A proline in a surface loop marks the site studied here, on a bacterial protein containing a response regulatory domain. Beside the loop runs a helix that mixes hydrophobic and charged side chains. The binder is a helical miniprotein of 64 residues. All structures and effects on binding come from computational prediction, and none from experiment.

Target sequence: MSVVLIVEDNDKNMKLARDVLQAKGYSTLEAVTGEDGVRIAKEQCPDLVLMDIQLPGISGIDALKALRSDAQTAKIPVAALTASVTPTDRSQIAAAGFDAFLSKPINLKEFLETVKRLTEGERA

Starting binder: NNSSPSTRRRIRLYREQFGELYDIFRARLEARHGGPLSDEQVAAAFEDDYGVDAEQVERQLAQQ

Folding the sequences together gives this model.
């Protein structure tokens, strides 16, 4: 059973991601700040983190840097969640070291294909 | 369960974007309600619960 940590401060976006993942048999953990996302990832070592880029407190990019700086969590795949993607945003997301990005609102097919790829040990 | 063309379009978009989640949501909503709901009631609840709308979904599908 793959475990996915969702780091998202919006309750409707959290509910959507939760409901999609659970319907497909994933277990979920939830955090509403980047700081809590980093803490839970260290404590629970999920198979994947879905990280909203815009979070209260530290940003999703800063949270990713924190995960990458700790050997316990450095190898955990992290997919960015973003409301829009310009070519500049995509370049920034890739440069920051995210393993994938997912648009909001999620597209079920793309979302599940990406989650499956990253939880089955394929990291781009 | 008689729905308008506008409502049917919204449901088609949500099924395309969200797949079986829409139908799972409907079943759960109707169970909490204690009986059938109209297509419009379910679509409106889906939009409210997940913060989505048909225009947004249509734009995202067009990018694919």
């Amino acid at each position: 059973m793959s475990v996915v940590l969702i780091v998202e401060d919006n309750d409707k976006n959290m509910k959507l991601a939760r409901d999609v993942l659970q319907a497909k048999g994933y277990s979920t953990l939830e955090a509403v700040t980047g700081e809590d996302g980093v803490r839970i990832a260290k404590e629970q070592c999920p198979d994947l983190v879905l990280m909203d880029i815009q979070l209260p407190g530290i940003s999703g990019i800063d949270a990713l840097k924190a995960l990458r700086s700790d050997a316990q969590t450095a190898k955990i795949p992290v997919a960015a969640l973003t409301a829009s993607v310009t070519p500049t945003d995509r370049s920034q997301i890739a440069a920051a070291g995210f393993d994938a990005f997912l648009s909001k609102p999620i597209n079920l097919k793309e979302f599940l294909e990406t989650v499956k790829r990253l939880t089955e040990g394929e990291r781009a | 369960n008689n729905s308008s063309p506008s409502t049917r379009r919204r449901i088609r978009l949500y099924r395309e974007q969200f797949g079986e989640l829409y139908d799972i949501f409907r079943a759960r909503l109707e169970a909490r309600h204690g009986g059938p709901l109209s297509d419009e009631q379910v679509a409106a609840a889906f939009e409210d619960d997940y913060g989505v709308d048909a225009e947004q979904v249509e734009r995202q599908l067009a990018q694919q």

Initially, the binder's Q17, V52, Q56 and Q60 meet the target loop around P105, while its E20, L21, D48, D49 and Y50 meet the target helix from K12 to K24. Binder F18 touches both. Mutations always refer to the binder, and each trial starts from the best design so far.

## Trial 1: I24L

I24L alters a residue in the binder's second helix that only grazes target A23. Following the mutation, the target is predicted to be bound about as well as by the starting design. Leucine makes no lasting contact, which suggests that this position contributes little. It is not kept.

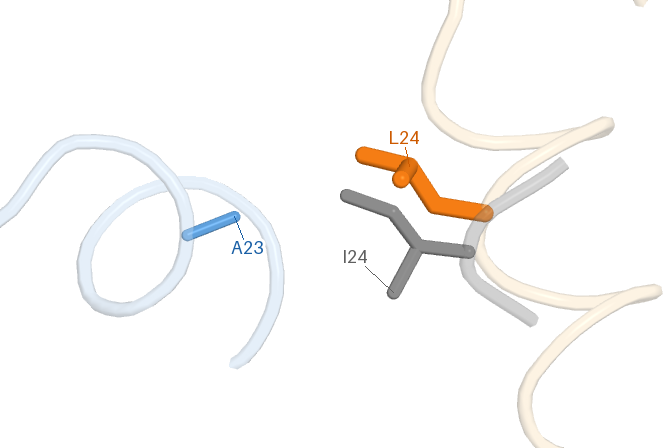
I24L near target A23, with the old side chain gray, the new one orange and target residues blue. Throughout, dashed lines are the polar contacts of just the one model drawn; the discussion ignores those that don't recur across predictions.

## Trial 2: E20I

E20I replaces a glutamate that forms a salt bridge with target K24. Against the starting design, the variant is predicted to be a poorer binder. Isoleucine finds no stable partner, and binder F18 loses contact with target I106. The likely cost is the missing charge pair, which a hydrocarbon side chain cannot supply. E20 stays.

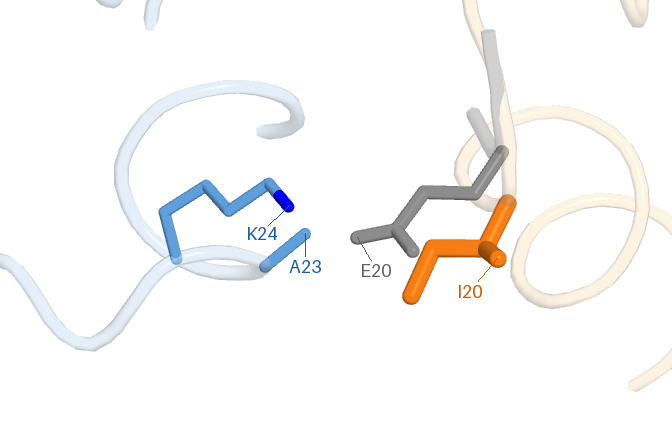
E20I with target A23 and K24.

## Trial 3: F18L+L61A

F18L+L61A changes a ring that rests on target L16 and I106, and a leucine that brushes target N107. Relative to the starting design, the pair greatly weakens the modelled association. L18 only skims target I106 and L108, A61 makes no persistent contact, and binder Q17 loses its hydrogen bond to the I106 backbone and its packing against N107. Leucine may fill the ring's space poorly, although L61A could share the blame. Both are discarded.

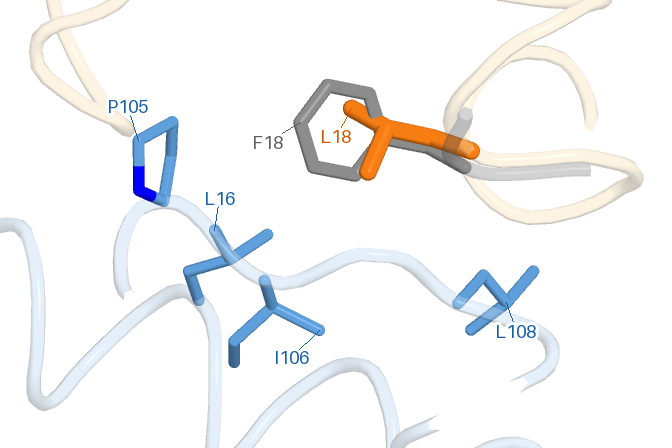
F18L with target L16, P105, I106 and L108.

## Trial 4: Q17N

Q17N shortens a residue at the end of the binder's first helix. The glutamine hydrogen-bonds to target N107 and the backbone of P105 and I106, lies against N107, and pairs its own backbone with that of L108. With this mutation, the target is predicted to be bound better than by the starting design.

Asparagine keeps these interactions except the bond to P105, and binder Q60 also loses its hold on that proline. The contacts alone do not explain the gain; perhaps the shorter amide fits the loop with less strain. This becomes the best design so far.

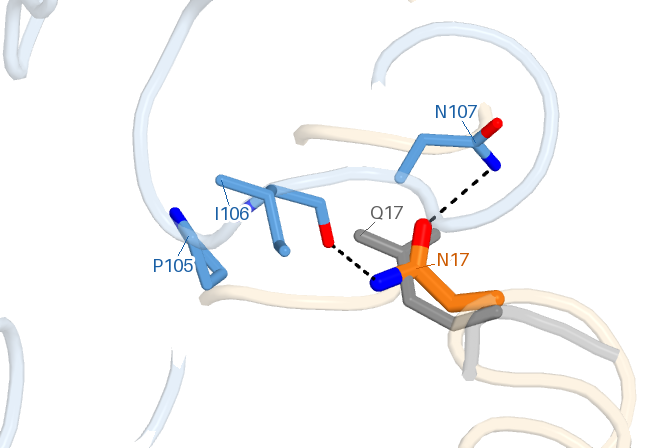
Q17N with target P105, I106 and N107.

## Trial 5: N1S+A44R

N1S+A44R changes the binder's first residue and one in its third helix, neither in regular contact with the target. Against the best design so far, the variant is predicted to be an essentially unchanged binder. The new residues also stay clear of the target, which probably explains the outcome, although binder Q60 regains its bond to the P105 backbone. Neither is kept.

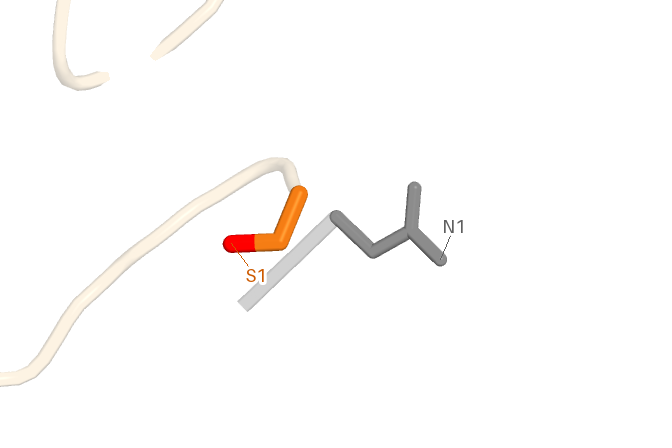
N1S, with no target residue close enough to be drawn.

## Trial 6: E20R+D48P

E20R+D48P replaces acids that form salt bridges with target K24 and K12, respectively. Relative to the best design so far, the computed association is much weaker. R20 puts a positive charge near K24, while P48 keeps a backbone hydrogen bond to K12 but cannot pair with its charge. A new salt bridge from binder D49 to target K15 does not compensate. Repulsion is a plausible cause, though proline may also strain the third helix. Both are dropped.

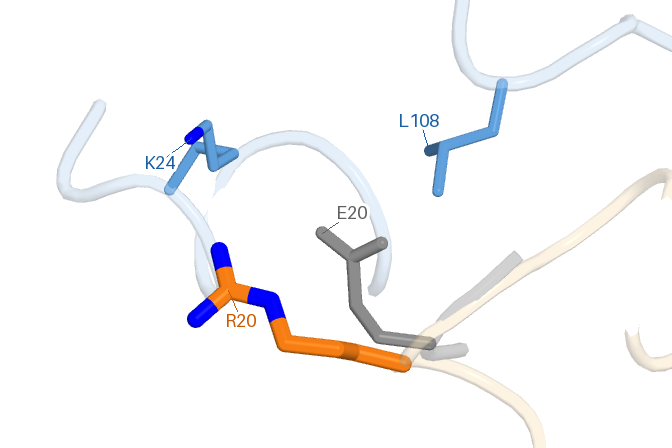
E20R with target K24 and L108.

## Trial 7: F18Y+L21D

F18Y+L21D adds a hydroxyl to the ring lying on target L16 and I106, and replaces a leucine in light contact with target L16, D19, V20 and L108. Following these mutations, the target is expected to be bound far worse than by the best design so far. The variant cannot be placed reliably, so its contacts are unknown. An aspartate among hydrophobic groups and near target D19 is suspect, but this trial cannot separate the mutations. Neither is retained.

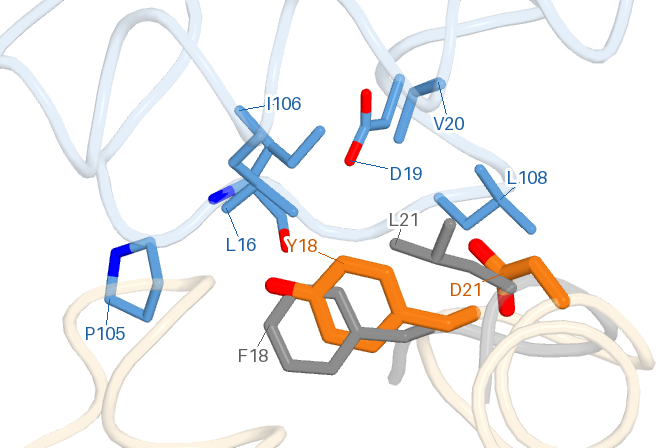
F18Y+L21D laid onto the earlier design's pose, with target L16, D19, V20, P105, I106 and L108.

## Trial 8: Y50E

Y50E replaces a tyrosine in the binder's third helix that lies across target K15, L16 and D19 and hydrogen-bonds to D19. Against the best design so far, it is predicted to make a far poorer binder. No trustworthy arrangement of the complex emerges. Glutamate lacks the ring's broad surface and would probably repel D19, where tyrosine can donate a hydrogen bond. Y50 stays.

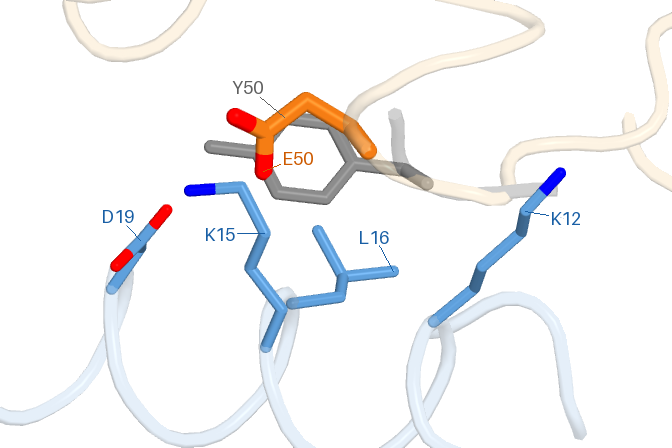
Y50E laid onto the earlier design's pose, with target K12, K15, L16 and D19.

## Trial 9: L21Y

L21Y enlarges the second-helix residue that just reaches target L16, D19, V20 and L108. Relative to the best design so far, it strengthens the predicted association. Tyrosine settles against D19, V20, A23 and L108, spanning the target's helix and the residue just beyond its loop. Its longer reach probably turns glancing contacts into close packing. Y21 is carried forward with N17.

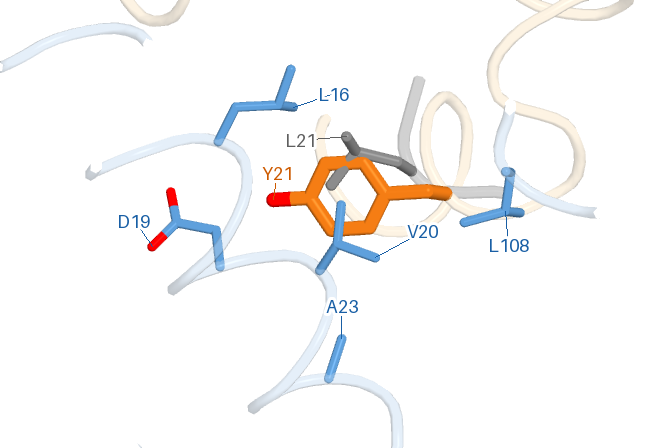
L21Y with target L16, D19, V20, A23 and L108.

## Trial 10: F18I+R28M

F18I+R28M replaces the ring on target L16 and I106, and an arginine that grazes target D19 and A23. After these mutations, the target is predicted to be bound far worse than by the best design so far. The binder's position is too uncertain to assign contacts. As in trial 3, a smaller aliphatic residue replaces the ring, suggesting that its size or flatness matters, though neither trial isolates it. Both mutations are set aside.

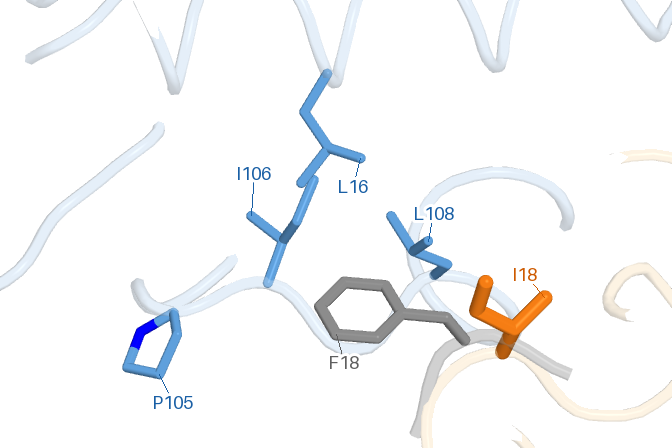
F18I with target L16, P105, I106 and L108.

## Trial 11: E20D+Q60K

E20D+Q60K shortens the acid paired with target K24 and replaces a fourth-helix glutamine that now hydrogen-bonds to target S103 and touches P105. Against the best design so far, the variant is predicted to be a better binder.

D20 preserves the salt bridge. K60 hydrogen-bonds to S103 and the backbone of S103 and P105, lies along P105 and N107, and forms a salt bridge with target E110. Binder N17 also gains a backbone hydrogen bond with N107. Lysine's long, positively charged side chain seems suited to backbone oxygens with an acid nearby, but the credit cannot be divided between the mutations. Both are carried forward.

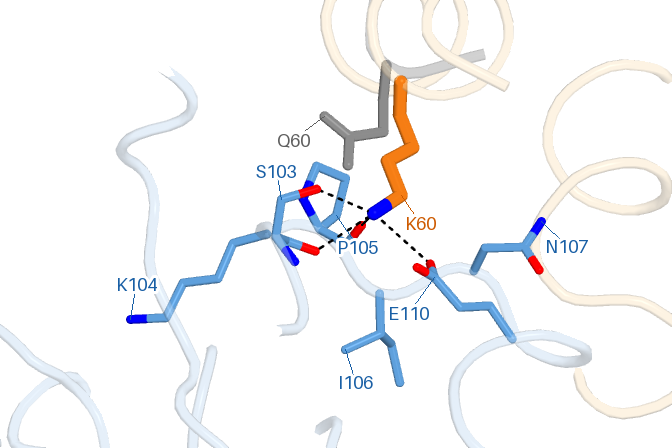
Q60K with target S103, K104, P105, I106, N107 and E110.

## Trial 12: D20I+D48L

D20I+D48L exchanges the partners of target K24 and K12 for hydrophobic residues. Relative to the best design so far, the modelled association is greatly weakened. Both salt bridges vanish: I20 merely brushes target L108, and L48 retains only the backbone bond to K12. Trial 2 suggests that losing the acid at position 20 accounts for at least part of the decline. Neither mutation is kept.

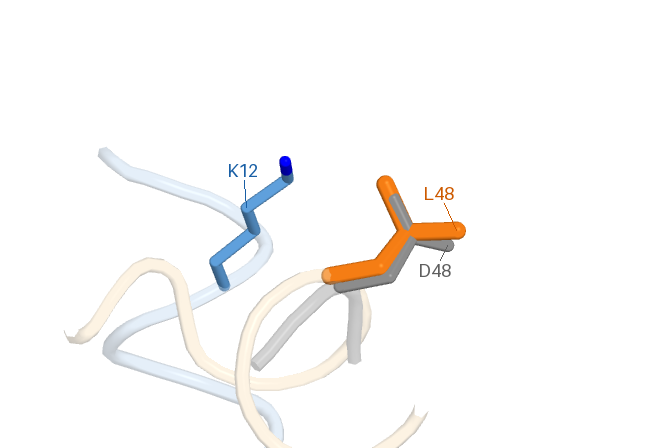
D48L with target K12.

## Trial 13: D48W+Q64V

D48W+Q64V changes the acid paired with target K12 and the binder's terminal glutamine, which skims target N107. Following these mutations, the target is expected to be bound about as well as by the best design so far. W48 keeps the backbone bond without the salt bridge, V64 rests against N107, and binder Q63 gains a hydrogen bond to target S103. Either the K12 charge pair is dispensable or the new contacts offset its loss. The pair is not adopted.

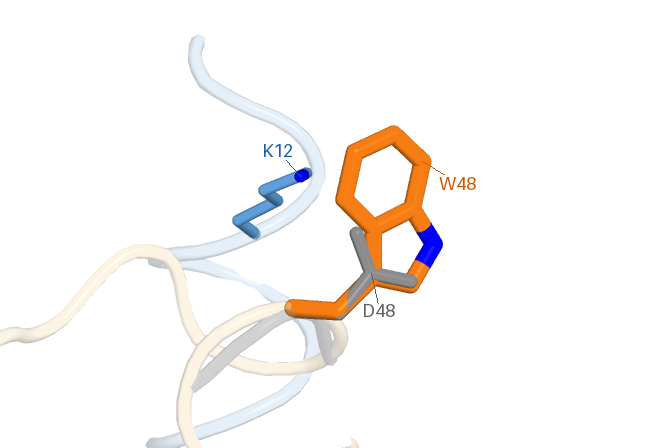
D48W with target K12.

## Trial 14: F18Y+Y21M

F18Y+Y21M alters the ring on target L16 and I106, and the tyrosine covering target D19, V20, A23 and L108. Against the best design so far, the variant is predicted to bind about equally well. Each new residue keeps its predecessor's partners, although binder N17 loses its backbone bond with N107. Tyrosine is thus tolerated at position 18 here, which points to L21D as the likelier problem in trial 7. The design stays as it is.

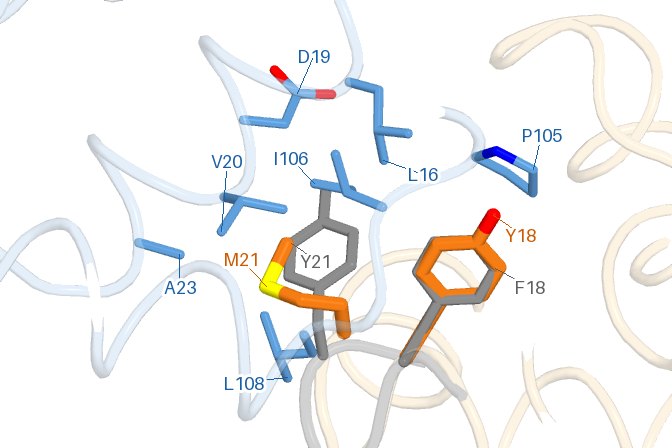
F18Y+Y21M with target L16, D19, V20, A23, P105, I106 and L108.

## Trial 15: R28K

R28K replaces a second-helix arginine that now only grazes target D19. Relative to the best design so far, it hardly alters the computed association. Lysine makes no sustained contact, so the arginine's touch probably matters little. R28 remains.

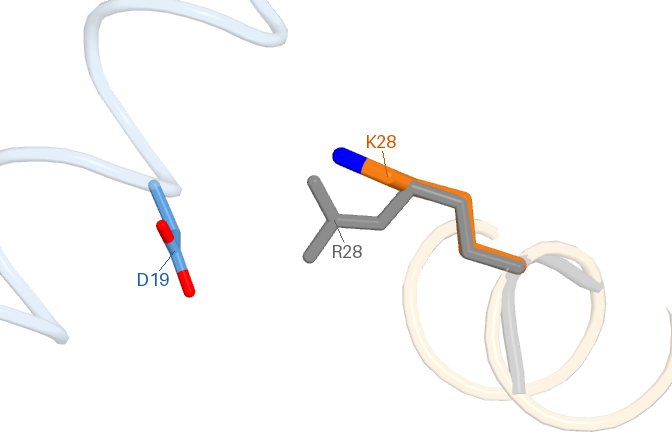
R28K near target D19.

## Trial 16: N17A

N17A removes the amide from a residue that hydrogen-bonds to target I106, N107 and L108 and lies against N107. Following the mutation, the target is predicted to be bound worse than by the best design so far. Only the backbone pairing with L108 survives. Binder Y21 also loses its packing against L108, and K60 against N107, suggesting that asparagine both grips the loop and helps seat other residues. N17 stays.

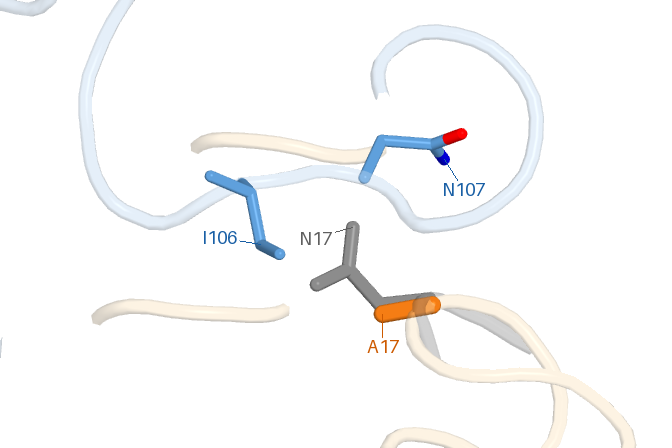
N17A with target I106 and N107.

## Trial 17: Y21D

Y21D puts an acid in place of the ring covering target D19, V20, A23 and L108. Against the best design so far, it is predicted to give a much poorer binder. As in trial 7, no dependable placement is found, and this time aspartate is the only change. It probably leaves the hydrophobic surface uncovered while bringing like charge toward D19. It is rejected.

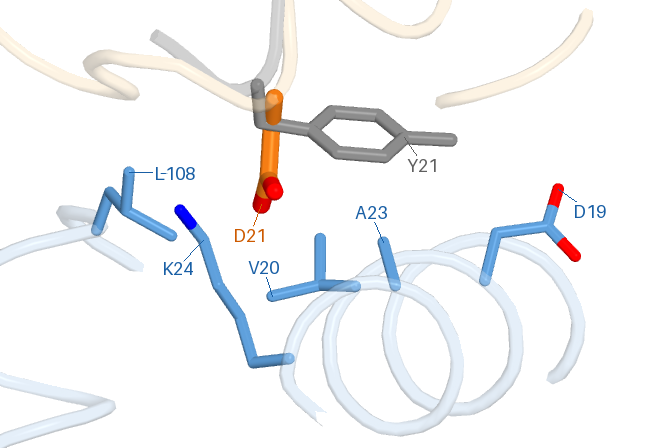
Y21D laid onto the earlier design's pose, with target D19, V20, A23, K24 and L108.

## Trial 18: Y21M

Y21M, now alone, replaces the same ring over target D19, V20, A23 and L108. Relative to the best design so far, the predicted association is essentially unaltered. Methionine reaches the same residues, while binder N17 again loses its backbone bond with N107. Reach and hydrophobic surface therefore seem more important here than aromaticity. Y21 is retained.

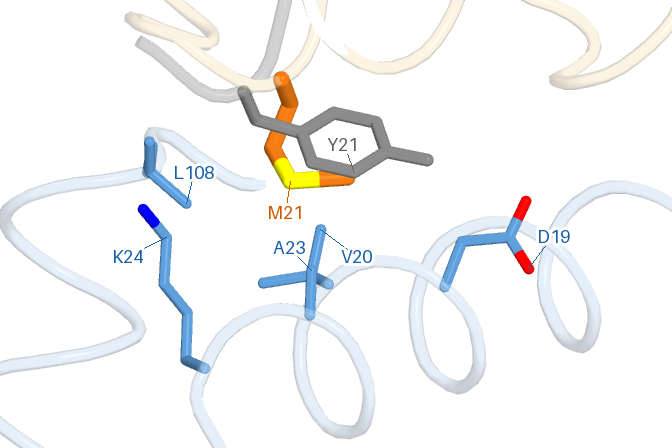
Y21M with target D19, V20, A23, K24 and L108.

## Trial 19: N17G+Y21L

N17G+Y21L trims both the asparagine bonded to target I106, N107 and L108 and the tyrosine on target D19, V20, A23 and L108. With these mutations, the target is expected to be bound far worse than by the best design so far. G17 scarcely reaches L108, and L21 packs only against D19. Binder K60 loses its E110 salt bridge and its bond to the S103 backbone, though binder Q64 gains a bond to N107. Trials 9 and 16 suggest that both mutations contribute, and neither is kept.

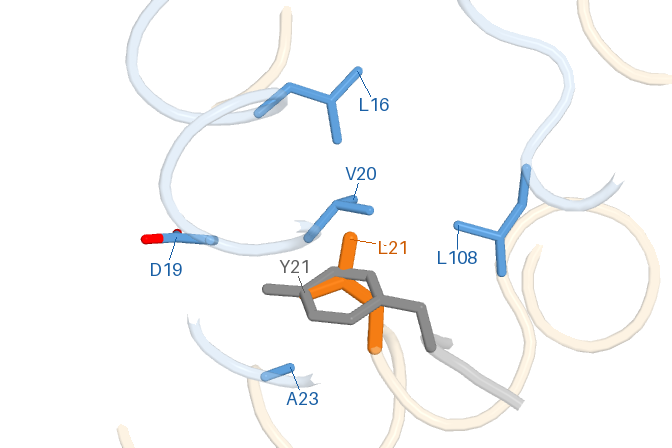
Y21L with target L16, D19, V20, A23 and L108.

## The resulting design

The best design overall comes from trial 11 and carries Q17N+E20D+L21Y+Q60K. It is predicted to bind far better than the starting design, with a confidently modelled interface.

Final binder: NNSSPSTRRRIRLYRENFGDYYDIFRARLEARHGGPLSDEQVAAAFEDDYGVDAEQVERKLAQQ

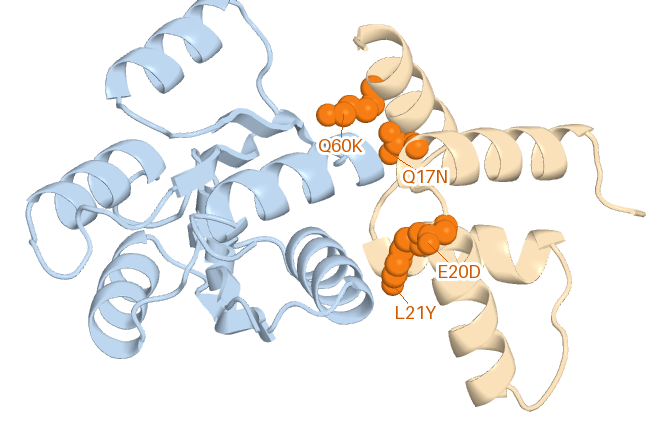
The whole final complex, with the target pale blue, the binder pale orange and side chains that differ from the start as orange spheres.

## What the target asks of a binder

Along the target's loop, the predictions favor an amide at binder position 17, asparagine over glutamine, to bond with I106 and N107. They also support lysine at 60, reaching S103, P105 and E110, though it is only tested together with E20D.

On the hydrophobic surface, they favor an aromatic ring at 18 against target L16 and I106, and tyrosine or methionine at 21 to span V20, A23 and L108. Along the target's helix, they favor tyrosine at 50, covering K15 and L16 and bonding to D19, and an acid at 20 facing K24. The acid at 48 appears more replaceable, and the substitutions at 1, 24 and 44, like lysine at 28, make little difference.

The predictions argue against acids at 21 or 50, near target D19, against losing the negative charge at 20, and against stripping the amide from 17. Smaller aliphatic residues at 18 also look unfavorable, although that evidence comes only from paired mutations.